Designing a minibinder for a MazG catalytic core protein

The surface covered by this binder is mostly one long helical face, with a stretch of loop at either end. Charged side chains lie among small residues and exposed hydrophobic ones. The target is an NTP pyrophosphohydrolase MazG putative catalytic core domain-containing protein from Actinomycetes.

Target sequence: MTSDAARDLVAISAWLDAHNGTRDPEAITWARIAKVSEEHGEAVAAFIGATGQNPRKGVTHTLDDVVDELLDVAVTALGAVEHLRGNRGEALDLLAAKIARVADRTRHAPAVSPTAHPTAPTP

The starting design, a minibinder of 72 residues: GVEDFREVLEPYEKYFANLSEFLGDRHPDFKTAARTQMALMQQALDAGDKEAFRAALKELVRLFKDVEDSLQ

The predicted pose of the binder on its target:
Amino acid sequence: MTSDAARDLVAISAWLDAHNGTRDPEAITWARIAKVSEEHGEAVAAFIGATGQNPRKGVTHTLDDVVDELLDVAVTALGAVEHLRGNRGEALDLLAAKIARVADRTRHAPAVSPTAHPTAPTP
Amino acid sequence: GVEDFREVLEPYEKYFANLSEFLGDRHPDFKTAARTQMALMQQALDAGDKEAFRAALKELVRLFKDVEDSLQ
């Protein structure tokens, strides 16, 4: 059951909105979107650490750290969806509908040879 | 006001730092161009110029997308 998660996403988004107060609404929206990129960068950093790509530091992270950062991307993005939808608890239902559409698209996609271009972009 | 747009610049600076570490010596032209746009965003904040900020932001986002696409 994701009802607790839906409530928690609303609480996260509402907390940020309360802290942003009367700031420029355009700036708030852009900042919510930009934060997704920041969290994506943290996933990049975690993967560098998990693979030891910085030879001075070696392996400093695990793949579980990468998963955690990717989940932070998801939470940040869903919080932004809550903000855009007025903090009404809609984000997870919207996500579920999107997942169903993507899954349905892949089940109805024709079989494609490995040498062919994909038949269509994800909807 | 325009100073609220600092909350937009800072996350992109953080993303740039992590992406630059991942890229290592690769894509030096991207790094130079992205630094230029972030500097223009900061100058726009200092000047109170939202239009200049939006223009630099649009270009920065394009640069990120292009380099990200090159990694696939």

The binder's first helix runs along this face, from D4 beside the target's R23 to F22 against the target's V44 and I48. Its third helix adds contacts around the target's D24, E26 and W30. Every structure and outcome here comes from computation, and none reflects a measured affinity. Each variant is made from the current lead, meaning the best design so far, and is compared with it. All mutations are in the binder.

Q: What happens with D to E at position 4 and F to L at position 22?

A: Predicted affinity falls. D4 forms a salt bridge with the target's R23 and a hydrogen bond to the target's backbone at D24, while F22 covers the target's V44 and I48. Glutamate keeps the charge but reaches farther, and leucine offers less hydrophobic surface. The variant has no reliable modelled pose, and either mutation could be responsible.

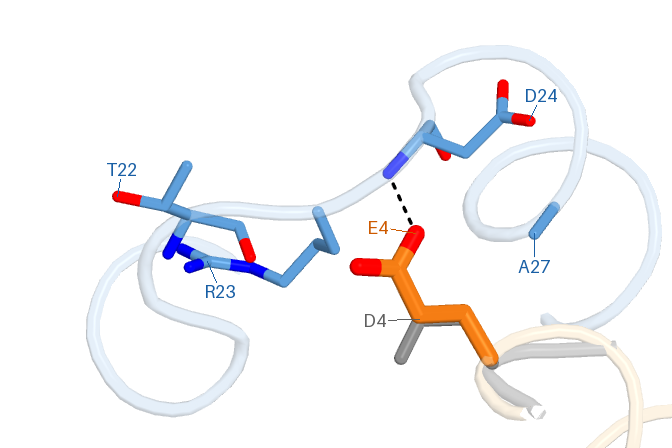
D to E at position 4 near the target's R23 and D24, with the old side chain gray, the new one orange and target residues blue. In every panel, a dashed line is a polar contact in that particular model; a bond that most other predictions lack is treated as absent in the text.

Q: How about Y to H at position 15 with E to W at position 21?

A: This variant is a poorer predicted binder. Midway along the first helix, Y15 lies over the target's S37, H40 and G41 and hydrogen bonds to that histidine. Farther along, E21 rests against the target's I48. Histidine may be too short to replace tyrosine, or tryptophan too bulky for its site, but the new contacts are too uncertain to tell.

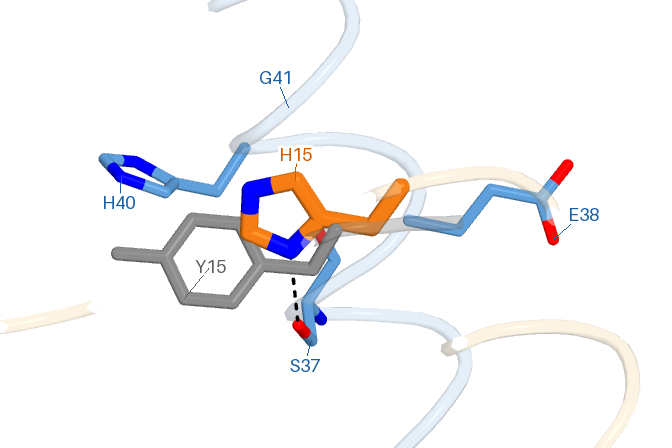
Y to H at position 15, with the target's S37, E38, H40 and G41.

Q: What does F to Y at position 22 do on its own?

A: It is predicted to be deleterious. The mutation adds only a hydroxyl to the ring that meets the target's V44 and I48. No dependable pose emerges, but a reasonable inference is that a polar group suits this hydrophobic patch poorly.

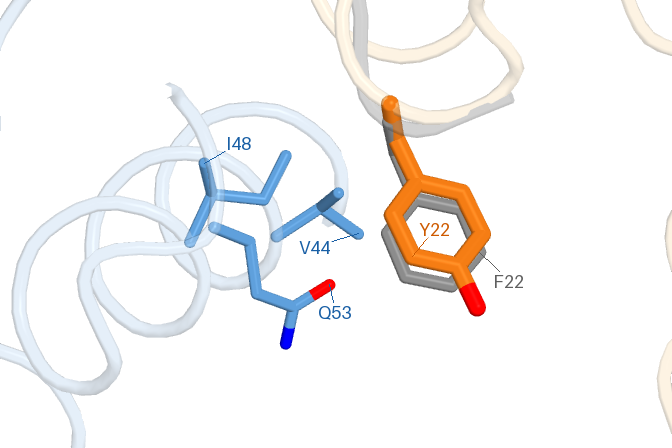
F to Y at position 22, with the target's V44, I48 and Q53.

Q: And N to L at position 18?

A: Predicted affinity falls. N18, on the first helix, sits against the target's G41 and hydrogen bonds both to that glycine's backbone and to the target's E42. Glycine leaves the backbone accessible to a small polar partner. Leucine is similar in size to asparagine, but its side chain cannot make those bonds. That may explain the loss, although the variant cannot be placed with confidence.

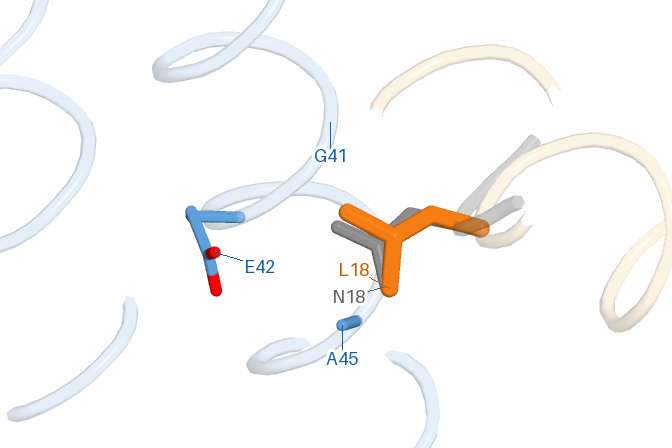
N to L at position 18, with the target's G41, E42 and A45.

Q: What comes of D to N at position 4 with Y to Q at position 15?

A: The pair is predicted to be very damaging. Asparagine removes the charge that pairs D4 with the target's R23, and glutamine removes the ring that covers the target's S37, H40 and G41. Either loss could matter, and the model gives no trustworthy picture of what replaces them.

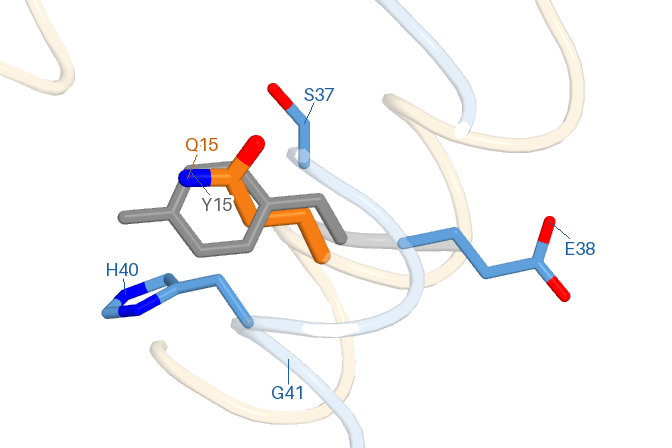
Y to Q at position 15, beside the target's S37, H40 and G41.

Q: What about D to E at position 4 with K to E at position 14?

A: Predicted affinity falls sharply. In the current lead, K14 on the first helix forms a salt bridge with the target's E38. Reversing its charge would put two acids together, while lengthening D4 may disturb its fit at the target's R23 and D24. Both ideas are inferences, since the variant's position on the target is unresolved.

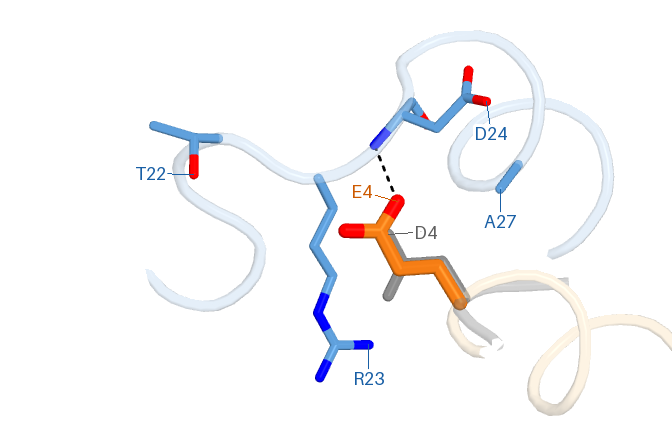
D to E at position 4, with the target's T22, R23, D24 and A27.

Q: How does R to K at position 54 fare alongside D to N at position 69?

A: The variant is a better predicted binder and becomes the current lead, carrying both mutations forward. On the third helix, K54 keeps the salt bridge that arginine makes with the target's E26, and position 69 has no lasting target contact before or after.

Elsewhere, the binder's K50 gains a salt bridge to the target's E26, and the backbone of F22 gains a hydrogen bond to the target's Q53. In exchange, D4 loses its salt bridge to the target's R23, and F5 leaves the target's D24. This suggests a small resettling of the interface, which cannot be credited to either mutation alone.

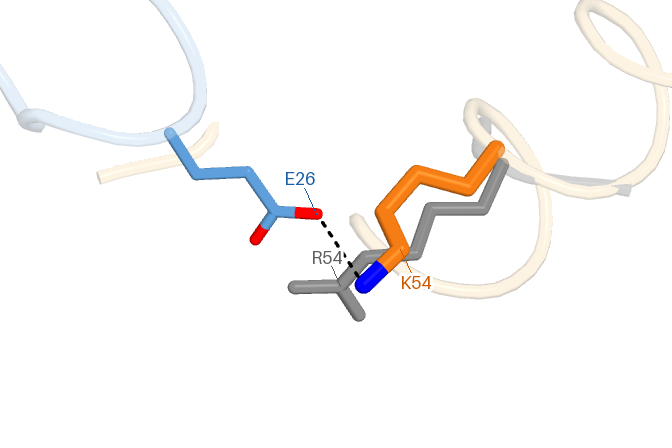
R to K at position 54, beside the target's E26.

Q: On this new background, what do D to E at position 4 and F to L at position 22 do?

A: They give a much poorer predicted binder, with no reliable pose. Even without its salt bridge, D4 in the current lead nestles against the target's R23 and D24 and bonds to the backbone there. F22 still covers the target's V44 and I48. Altering both ends of the first helix may loosen its seating.

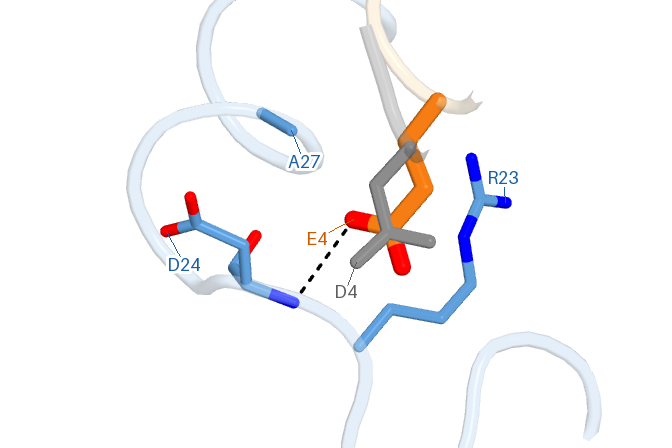
D to E at position 4, near the target's R23, D24 and A27.

Q: What is the effect of K to T at position 58?

A: It is predicted to be neutral. Neither lysine nor threonine makes a persistent target contact from this third-helix position, which probably explains why losing length and charge changes so little. The current lead keeps K58.

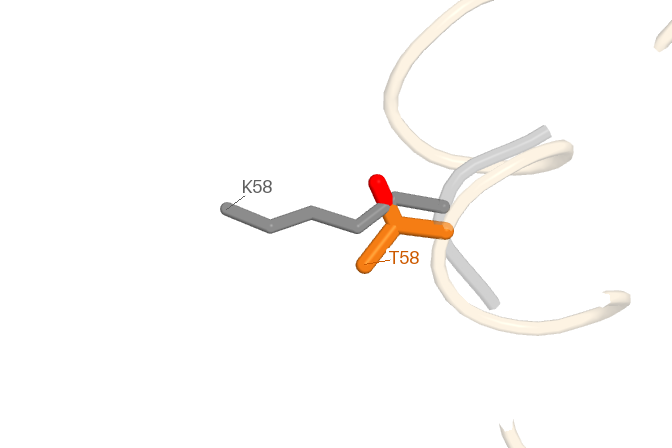
K to T at position 58, with no target residue close enough to draw.

Q: What follows from F to R at position 5 with F to L at position 22?

A: Predicted affinity falls steeply. Near the start of the first helix, F5 lies against the target's E26, A27 and W30. Arginine could in principle pair with that glutamate, but it is probably a poor substitute for a ring beside alanine and tryptophan. The ring over the target's V44 and I48 goes too, so the blame cannot be divided, and the new contacts are uncertain.

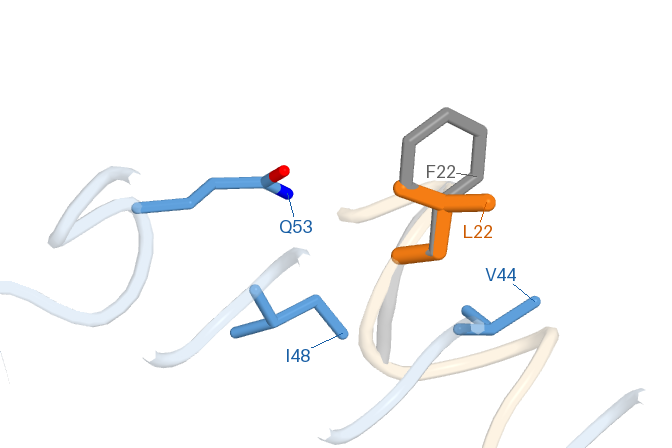
F to L at position 22 near the target's V44, I48 and Q53, with the variant laid onto the earlier design's pose.

Q: How about G to L at position 1 with F to Y at position 22?

A: The combination is predicted to be deleterious. Position 1, at the binder's tip, only grazes the target's D24 as either residue. Y22 keeps contact with the target's I48 but loses the target's V44 and the backbone hydrogen bond to its Q53. The binder's E21 also leaves the target's I48, while E68 gains a hydrogen bond to the target's H40. Tyrosine is the likelier cause, given its earlier result alone.

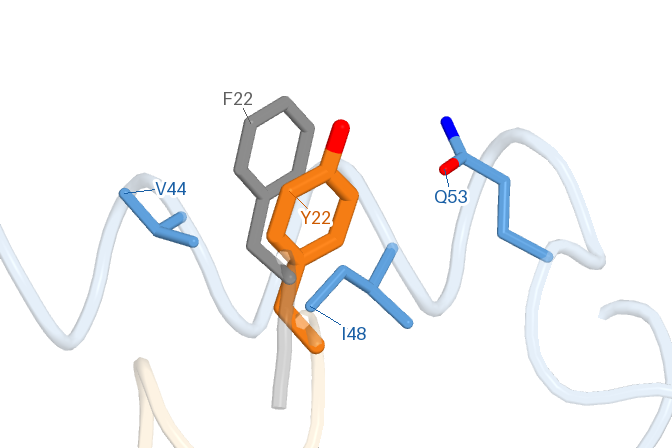
F to Y at position 22, beside the target's V44, I48 and Q53.

Q: What does L to A at position 57 do?

A: Predicted affinity rises, and A57 joins the current lead. Leucine and alanine both touch the target's W30 from the third helix, but with alanine the binder's K54 also settles against that tryptophan. The smaller side chain probably lets the helix fit more closely around the large ring, whose flat face suits the hydrocarbon stem of lysine.

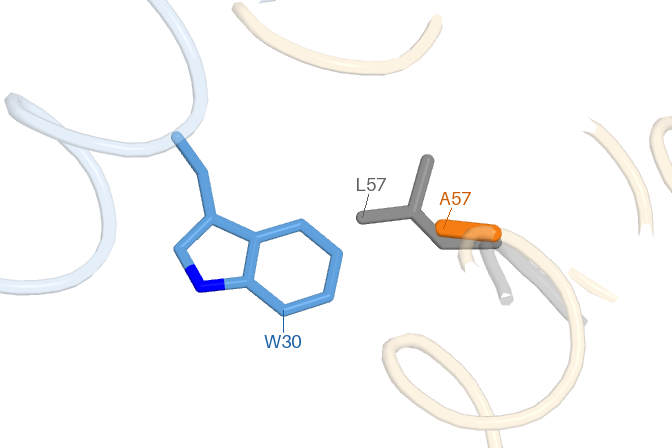
L to A at position 57, beside the target's W30.

Q: And A to I at position 57?

A: This mutation is predicted to be strongly damaging, so alanine stays. Isoleucine still touches the target's W30, and F22 even gains packing against the target's Q53, so the contacts alone do not explain the result. With alanine outranking both leucine and isoleucine, limited room is the simplest inference.

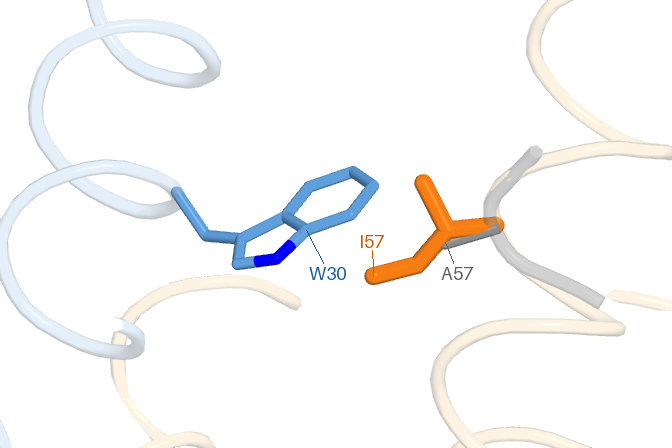
A to I at position 57, beside the target's W30.

Q: What happens with P to S at position 11 and A to T at position 55?

A: The pair is predicted to be beneficial, and both mutations enter the current lead. P11 rests against the target's A34 and K35. Serine keeps the alanine contact and trades the lysine for the target's E38, to which it hydrogen bonds. Removing proline also restores a backbone amide hydrogen within the first helix, which may steady it. Position 55, on the third helix, makes no sustained target contact either way. Serine is thus the more obvious contributor, though it is not tested alone.

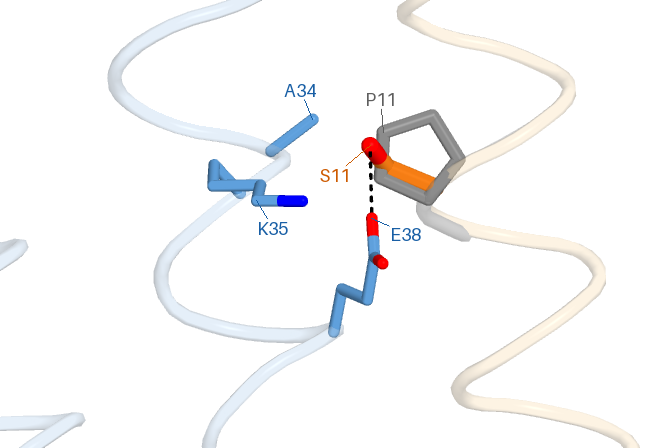
P to S at position 11, with the target's A34, K35 and E38.

Q: What about Y to L at position 15 with N to L at position 18?

A: The result is a far poorer predicted binder. Where Y15 spans the target's S37, H40 and G41, leucine reaches only the serine. L18 touches the target's G41 and E42 but lacks asparagine's hydrogen bond to the glycine backbone. The binder's Y12 and E21 lose the target's S37 and I48 respectively, and K14 ends up near the like charge of the target's K35. This stretch seems to need reach and hydrogen bonding that leucine cannot supply.

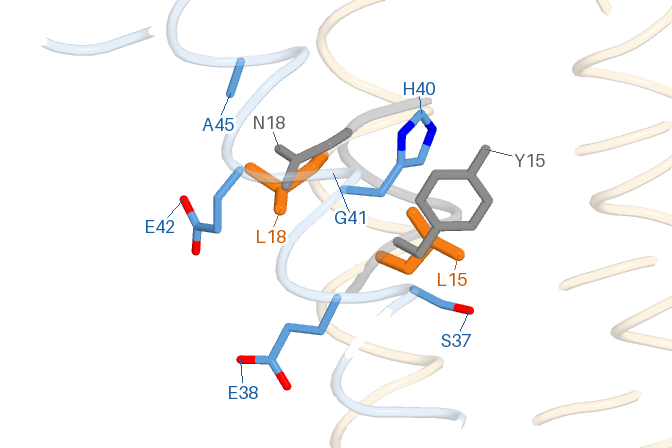
Y to L at position 15 and N to L at position 18, with the target's S37, H40, G41 and E42.

Q: How does F to N at position 5 fare with F to L at position 22?

A: Predicted affinity falls a long way, and no convincing pose remains. In the current lead, F5 meets the target's E26, A27 and W30, while F22 lies against the target's V44, F47 and I48. A small polar amide and a smaller hydrophobic side chain would probably cover these patches less well, though their separate costs are unknown.

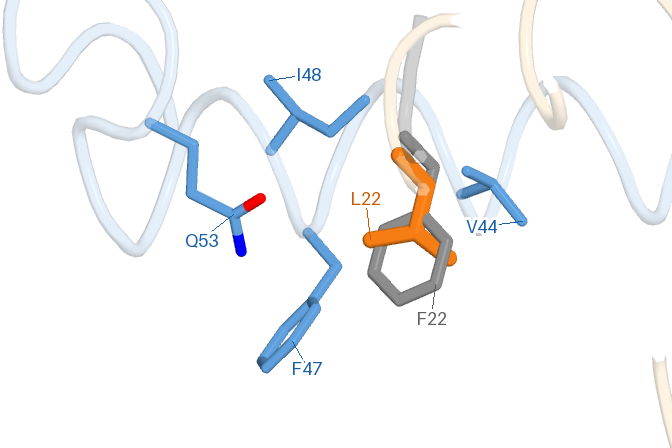
F to L at position 22, with the target's V44, F47, I48 and Q53.

Q: What comes of D to E at position 4 with E to K at position 68?

A: The pair is predicted to be deleterious. E4 retains aspartate's packing and hydrogen bonds at the target's R23 and D24, but the longer side chain brings its negative charge close to that of the target's D24. Position 68, on the third helix, only brushes the target's H40 with either charge. Repulsion at position 4 is plausible, though the other mutation may contribute.

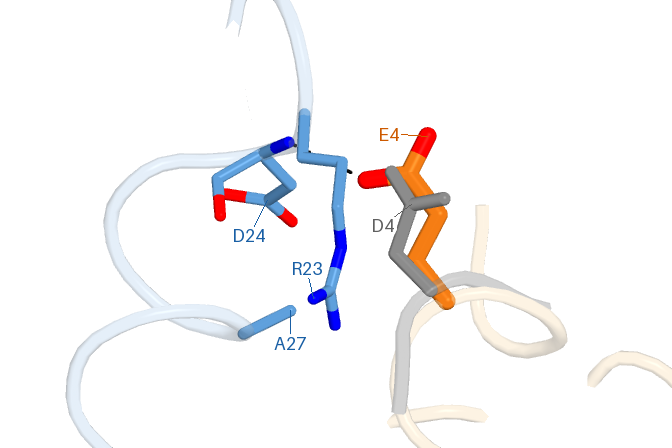
D to E at position 4, beside the target's R23, D24 and A27.

The best design overall is a far better predicted binder than the start, and its interface is modelled with confidence. It carries P to S at position 11, R to K at position 54, A to T at position 55, L to A at position 57 and D to N at position 69.

Final sequence: GVEDFREVLESYEKYFANLSEFLGDRHPDFKTAARTQMALMQQALDAGDKEAFKTAAKELVRLFKDVENSLQ

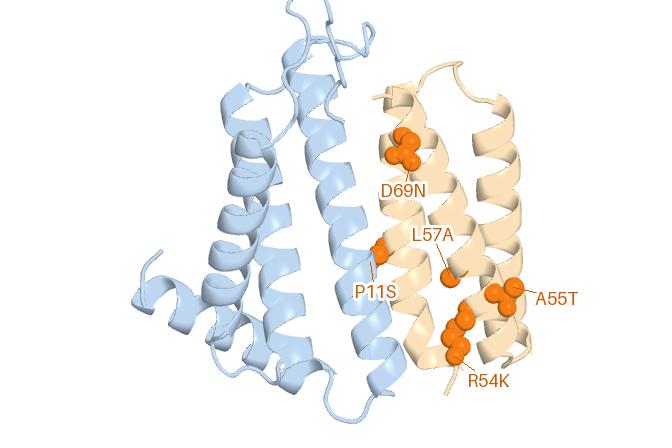
The whole final complex, with the target pale blue, the binder pale orange and side chains that differ from the start as orange spheres.

Against this target, the predictions favor a long helix with phenylalanine near each end: F5 by the target's A27 and W30, and F22 on its V44, F47 and I48. Between them, they favor the broad ring of Y15 over the target's S37, H40 and G41, the amide of N18 bonded to that glycine's backbone, and S11 and K14 as polar and positive partners for the target's E38. The short D4 appears to suit the target's loop at R23 and D24, although it is never mutated alone. On the third helix, they favor a small A57 against the target's W30, with K50 and K54 facing the target's acidic D24 and E26.

The clearest things to avoid, each predicted to be damaging on its own, are tyrosine at position 22, leucine at position 18 and a bulky branched side chain at position 57. Paired mutations also argue, less directly, against losing the rings of F5, Y15 or F22, reversing the charge of K14 or lengthening D4.